Researcher: The target is a ribbon-helix-helix domain-containing protein from Thermoprotei: MKKRFGISISEDKYRVIDELSRKTNTARSLIVEKALEAYITAIKHKAEKHDCCGLIIVKYKKVSEEEITRKINKELVNAETHIHEGEVCVRIAYVKGSSDEIEKTITNLSSLVASVTFVPLD

The starting nanobody, numbered sequentially along its chain, is: QVQLVETGGGLVQPGGSLRLSCTASGFPIILYIMTWYRQAPGKQRELVAVIGSTGKYTNYTDSVRGRFTISRDNTKNMVYLQMNSLKPEDTAVYYCNVGGGTSWGQGTQVTVSS

Predicted starting complex, target first:
């Protein structure tokens, strides 16, 4: 059983939805429903403990590599690299483990640096 | 529209307590690490506390550890900062934000003076 309600969205997003509808011969409401399904799944995924993998991306300056390393649970890290771009460094770690241990690592890194991103790959 | 509104600041004597609240609207905070920052006059904004998306993990700057407690209620879309044993050096405007956020609200003034 479907429910109806109105929405107000930016013109840019409307144009993308309208174009996708034409290209794929898919109702605009179905496109919106699929996008909403993805968004709701992301919220539920964050709410529940699970096994996962992904990339932790740390962007920093004026913080030593040793300080960053101390905040990372090394048992989670399967691969890593770092890049220097002037004064800014980027460290990328591929991590695998429980969502709780990954969250703990991200929280601890966020106490040291402002730019910590997790990109799920599971 | 995305908003973060800080409340609960005030004037308090040294050793006193305050509880700050941050009401988020326009996005679900469960997707984000949430932070409290503070800025004293003439100083740069500094991190105070951080809390992970589920609320299970927290961290603090050294000067507030053991005195301040960050918490969140994802169902109410709110973040809190319980501040105990307040000191004059805690005097600042306090701001909440998502981790890595660059847009700031008005903040809430905390003044600790005898």

All structures and binding effects here are computed predictions, not measurements.

Would the binder bind better or worse after L31W?

Modeller: Worse, the predictions suggest. In CDR1, L31 rests against the target's helical residues Y39, A42 and I43. With tryptophan, no reliable binding arrangement emerges, perhaps because its double ring fits this hydrophobic patch poorly. The starting design remains the incumbent, the best so far and the basis for the next replacement.

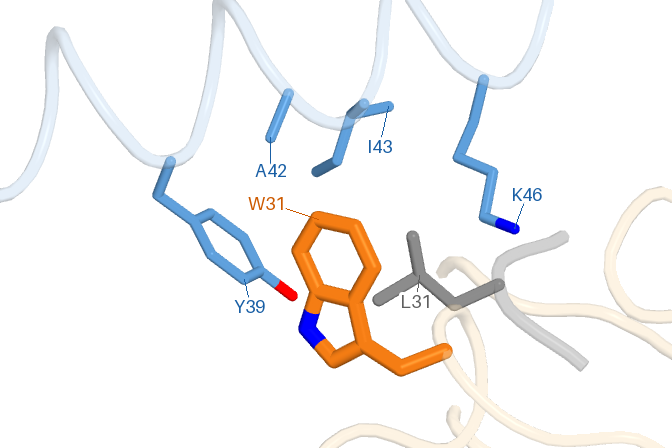
L31W beside target Y39, A42, I43 and K46, with the old side chain gray, the new one orange and target residues blue. In every panel, a dashed line is a polar contact in that particular model; some don't hold up in repeat predictions, and the text doesn't count them.

Researcher: Does I30L+G55D+G100P reduce the binder's affinity for the target?

Modeller: Yes, predicted affinity falls sharply. Binder I30 normally meets target I43, K46 and A47, while the two glycines graze target E103 and A114. This design cannot be placed confidently, and no single replacement can be blamed.

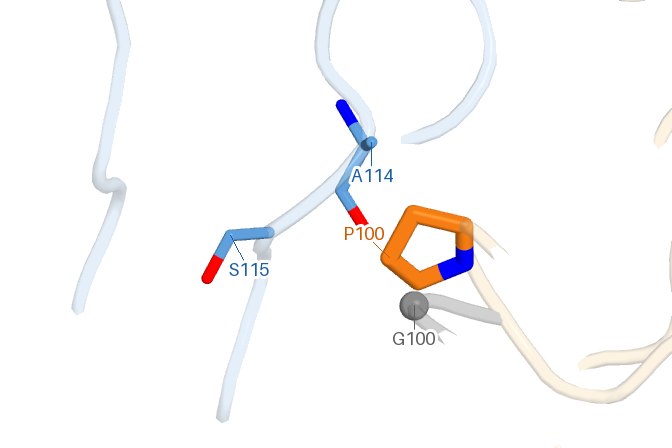
G100P overlaid on the incumbent's pose, near target A114 and S115.

Researcher: Can I order G99R without worrying about losing binding?

Modeller: Yes, binding is predicted to improve. The CDR3 glycine only brushes target A114. Arginine lies against it and hydrogen-bonds to the backbone of target S110 and V113, where a helix gives way to a loop. Its long reach and hydrogen-bond donors probably suit exposed carbonyls there, outweighing some lost packing at binder P28 and V50. This becomes the incumbent.

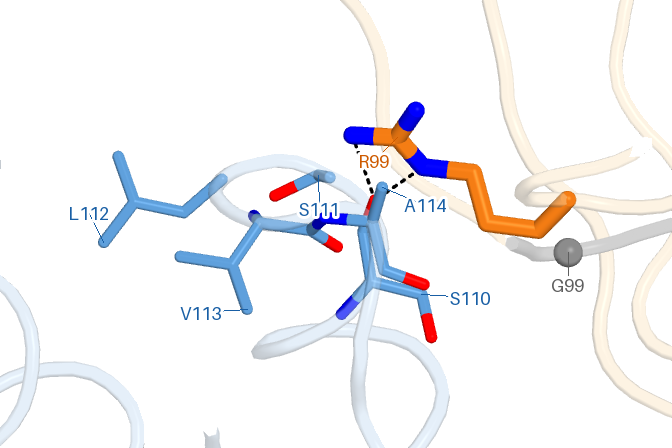
G99R beside target S110 through A114.

Researcher: Would binding be better or worse after L31I+T54F+Y57G?

Modeller: Worse, as modelled. In CDR2, F54 trades threonine's hydrogen bonds to target E103 for contact with target K46 and A47, and G57 gives up tyrosine's broad contact with the target helix. Binder I31 loses target A42 but gains a backbone hydrogen bond to target K46. The CDR2 losses are plausible causes, though neither is isolated.

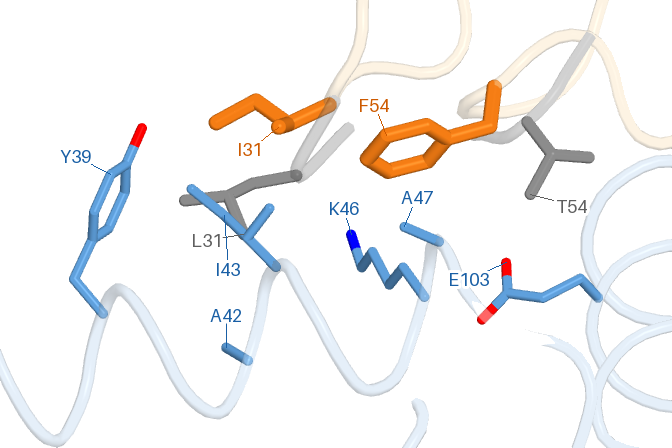
L31I and T54F with target Y39, A42, I43, K46, A47 and E103.

Researcher: Does I30L+G52N+G100K reduce affinity?

Modeller: Yes, computed affinity drops steeply, and no dependable pose remains. The replacements reshape binder I30, which touches target I43, K46 and A47, and enlarge glycines lying close to target E103, T107 and A114. Crowding is possible, but the cause is unresolved.

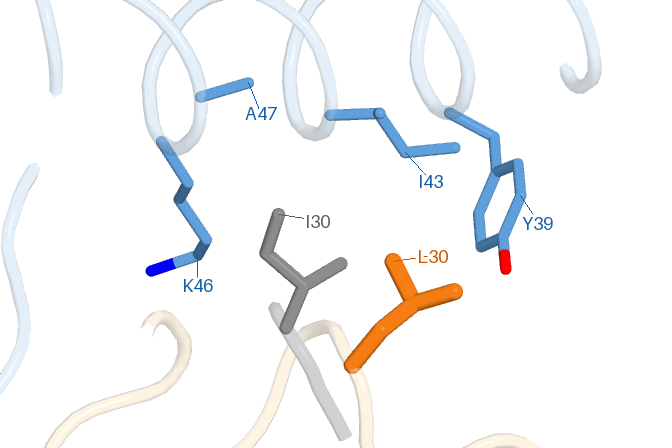
I30L beside target Y39, I43, K46 and A47.

Researcher: Can I order I51M+G52L+T58S without risking binding?

Modeller: No, binding is expected to be far weaker. The original CDR2 residues only skim the target around E103, T107 and N108, yet this design has no convincing placement. Lost contacts hardly explain that; leucine may lack room where glycine fits.

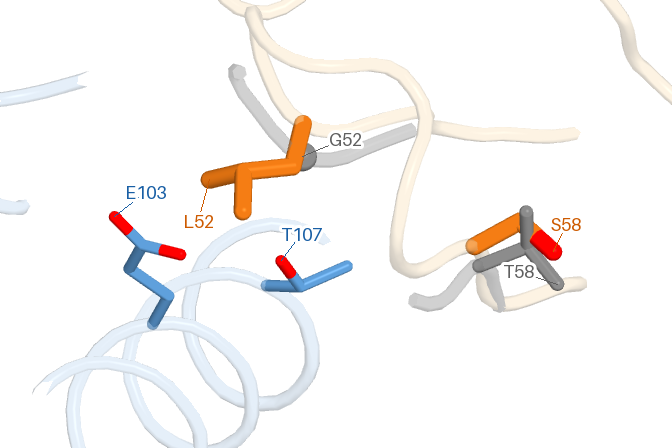
G52L and T58S near target E103 and T107.

Researcher: Would the binder do better or worse with T54S?

Modeller: Neither, predicted binding is similar. Serine keeps both the backbone and side-chain hydrogen bonds to target E103, losing only threonine's packing against it. That suggests the hydroxyl matters more than the methyl group. The incumbent keeps T54.

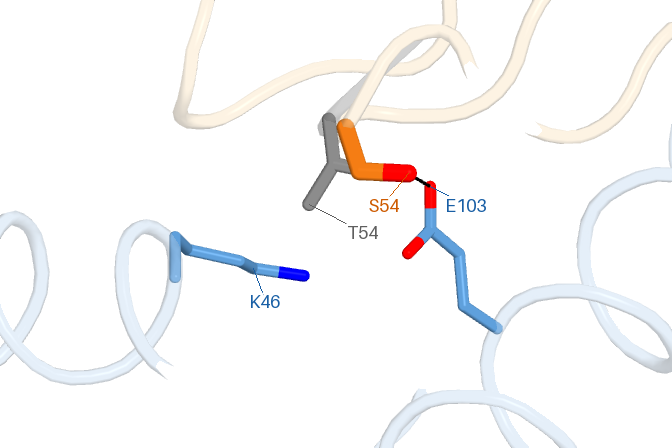
T54S beside target K46 and E103.

Researcher: Does I33Y lower affinity for the target?

Modeller: Yes, modelled affinity decreases greatly. I33 in CDR1 sits against target I106 and S110. Tyrosine leaves no trustworthy pose, possibly because its long ring and polar tip cannot fit so close to the helix.

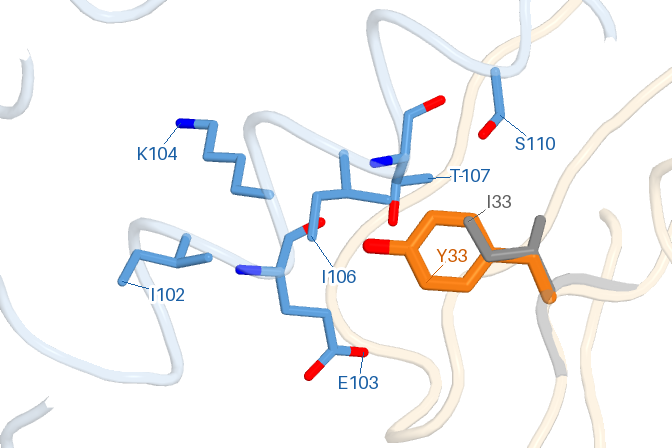
I33Y overlaid on the incumbent's pose, near target E103, I106, T107 and S110.

Researcher: Can I order K56R+Y57F+T58S without worrying about losing binding?

Modeller: Yes, the prediction is stronger binding. In CDR2, R56 keeps the salt bridge to target D100 and adds contact with target K49, despite their like charges. Binder F57 covers target D100, E103, K104 and T107 as tyrosine does, and S58 stays peripheral. These contacts do not reveal which replacement helps. All three join G99R in the incumbent.

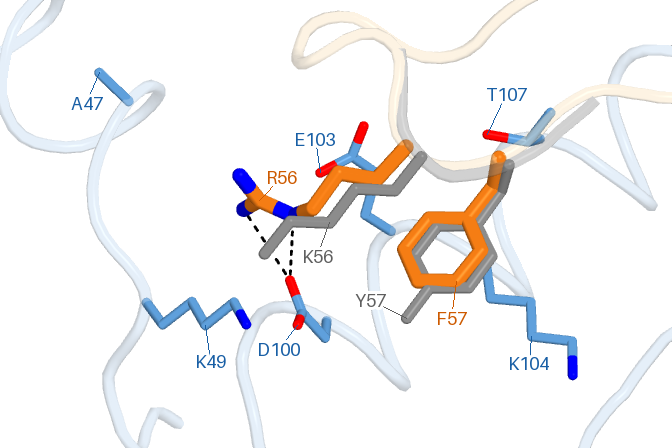
Y57F and K56R with target K49, D100, E103, K104 and T107.

Researcher: Would binding be better or worse after L31M+G100V?

Modeller: Neither, it is expected to be similar. Binder M31 retains target Y39 and I43 and reaches target K46, which binder I30 loses. Binder V100 makes fuller contact with target A114 than glycine does. Flexible methionine seems to suit the hydrophobic patch, but the pair brings no clear gain, so the incumbent stands.

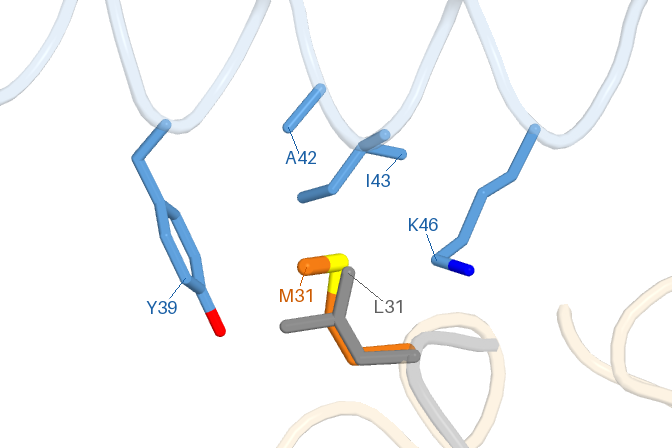
L31M beside target Y39, A42, I43 and K46.

Researcher: Does I51F+G52S+F57Y reduce the binder's affinity?

Modeller: Yes, by a large predicted margin. Binder S52 gains a hydrogen bond to target E103 and presses against it and T107. Binder F51 makes no consistent contact, and Y57 keeps the ring's partners. Meanwhile, binder I30 loses target K46 and A47, and binder I33 loses target I106. Added bulk in CDR2 may unseat CDR1.

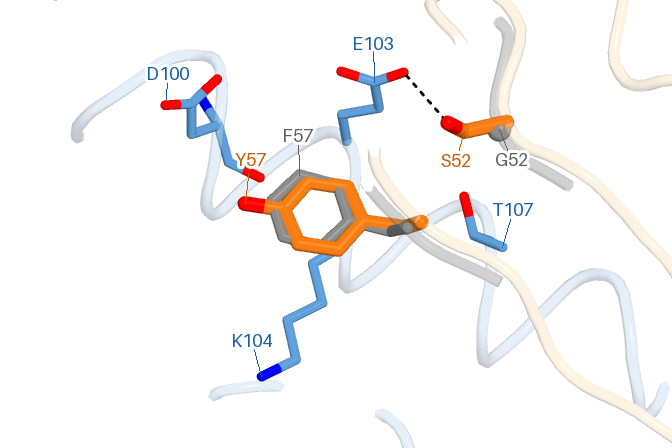
F57Y and G52S with target D100, E103, K104 and T107.

Researcher: Can I order F57P and expect to keep binding?

Modeller: No, predicted binding falls a long way, with no credible pose. Proline removes the ring spanning target D100, E103, K104 and T107, which probably covers the nonpolar parts of those side chains. It may also distort the CDR2 backbone.

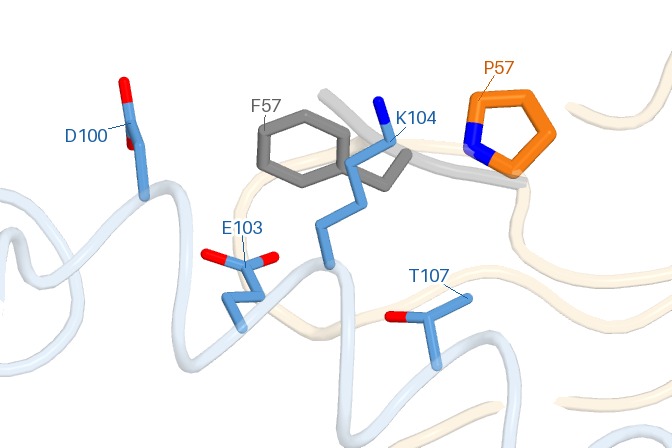
F57P overlaid on the incumbent's pose, near target D100, E103, K104 and T107.

Researcher: Would the binder bind better or worse after S53Y+T54S?

Modeller: Better, according to the predictions. Binder Y53 retains serine's backbone hydrogen bond to target E103 and adds packing against target K46, E103 and I106, bridging two helices. Binder S54 preserves its position's hydrogen bonds. Since T54S alone is neutral in an earlier incumbent, the tyrosine is the likelier source of the gain. Both enter the incumbent.

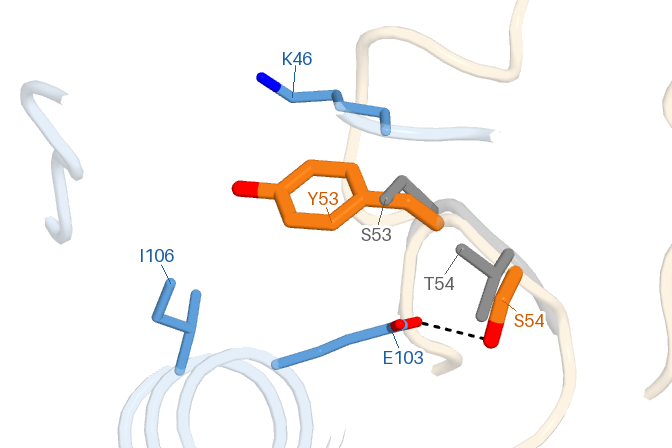
S53Y and T54S with target K46, E103 and I106.

Researcher: Does G52N reduce affinity?

Modeller: Yes, computed affinity is far lower. Asparagine gains a hydrogen bond to target E103, but binder Y53 loses its backbone bond to that residue. Binder I30 and I33 also lose target A47 and I106, respectively, while binder I33 and R99 gain target S110. This lone replacement suggests that glycine provides clearance or a backbone shape that its neighbours depend on.

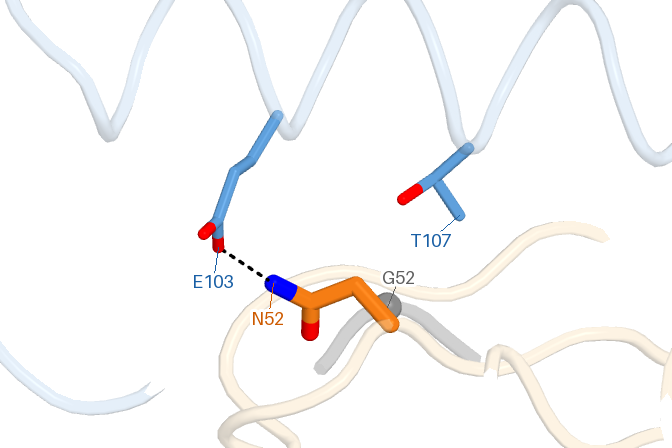
G52N beside target E103 and T107.

Researcher: Can I order L31I+I51L+G52R without worrying about binding?

Modeller: No, a severe loss is predicted, and the binder's placement becomes uncertain. The design alters binder L31, nestled against target Y39, A42, I43 and K46, and two residues at the edge of contact with target T107. Losing binder G52 again fits the pattern, although the other replacements may contribute.

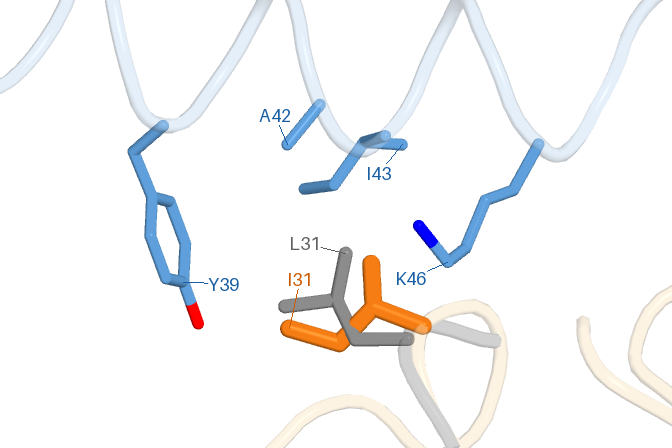
L31I overlaid on the incumbent's pose, near target Y39, A42, I43 and K46.

Researcher: Would binding be better or worse with Y53P+R99Q?

Modeller: Worse, as computed. Binder P53 still touches target K46 and E103 but loses I106 and, lacking an amide hydrogen, the backbone bond to E103. Binder Q99 touches target S110 and bonds to the backbone of A114, in place of arginine's bonds to S110 and V113. Either replacement could account for the decline.

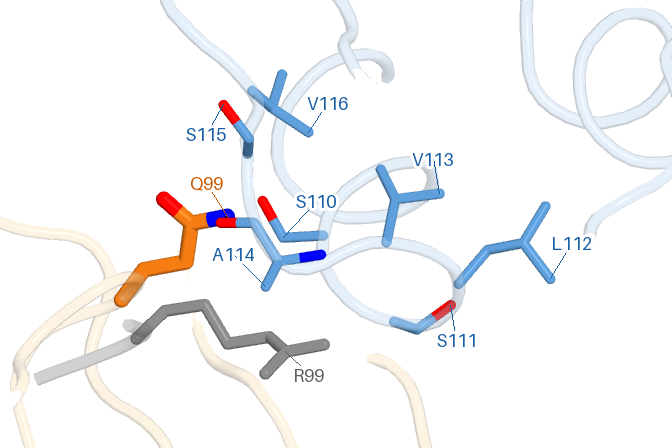
R99Q beside target S110 through V116.

Researcher: Does L31Y+R99M reduce affinity for the target?

Modeller: Yes, predicted affinity decreases. Binder Y31 keeps leucine's partners and adds a hydrogen bond to the backbone of target Y39. Binder M99 lies against target S110 and V116, but its side chain cannot donate arginine's hydrogen bonds. That loss is a plausible cause, though the tyrosine's effect cannot be separated.

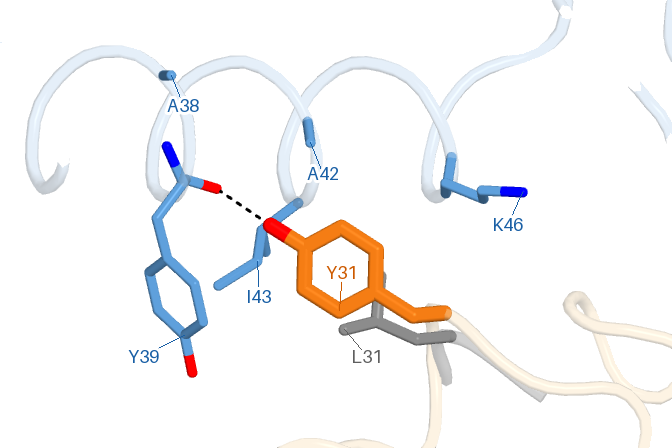
L31Y beside target A38, Y39, A42, I43 and K46.

Researcher: Which design comes out best overall?

Modeller: The incumbent carrying S53Y+T54S+K56R+Y57F+T58S+G99R. It is predicted to bind far better than the start, with moderate confidence in its interface.

Its sequence is: QVQLVETGGGLVQPGGSLRLSCTASGFPIILYIMTWYRQAPGKQRELVAVIGYSGRFSNYTDSVRGRFTISRDNTKNMVYLQMNSLKPEDTAVYYCNVRGGTSWGQGTQVTVSS

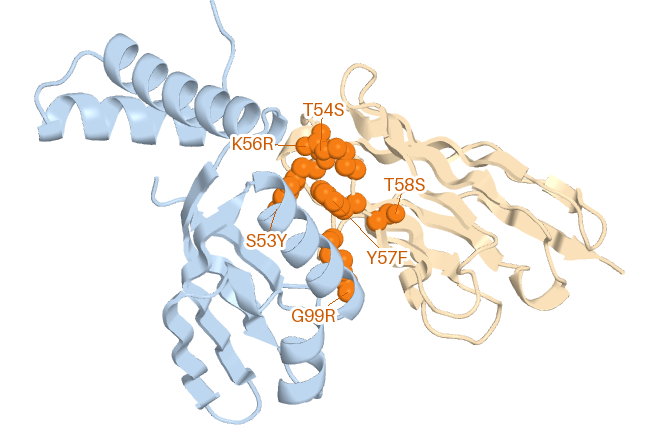
The whole final complex, with the target pale blue, the binder pale orange and side chains that differ from the start as orange spheres.

Researcher: What does this target want from a binder?

Modeller: In CDR1, the predictions favor moderately sized hydrophobic side chains: I30 and L31 against the target helix from Y39 to A47, and I33 against target I106.

In CDR2, they favor glycine at 52, aromatic rings at 53 and 57, and a small hydroxyl side chain at 54 for target E103. Binder R56 supplies a positive charge for target D100, and binder N59 bonds to target N108, though neither contribution is isolated. In CDR3, they favor arginine at 99, donating hydrogen bonds to the target backbone at S110 and V113.

They argue against tryptophan at binder position 31, tyrosine at 33 and proline at 57. Every design that replaces binder G52 is predicted to bind far worse, even when the new side chain adds a hydrogen bond, so that position is best left as glycine.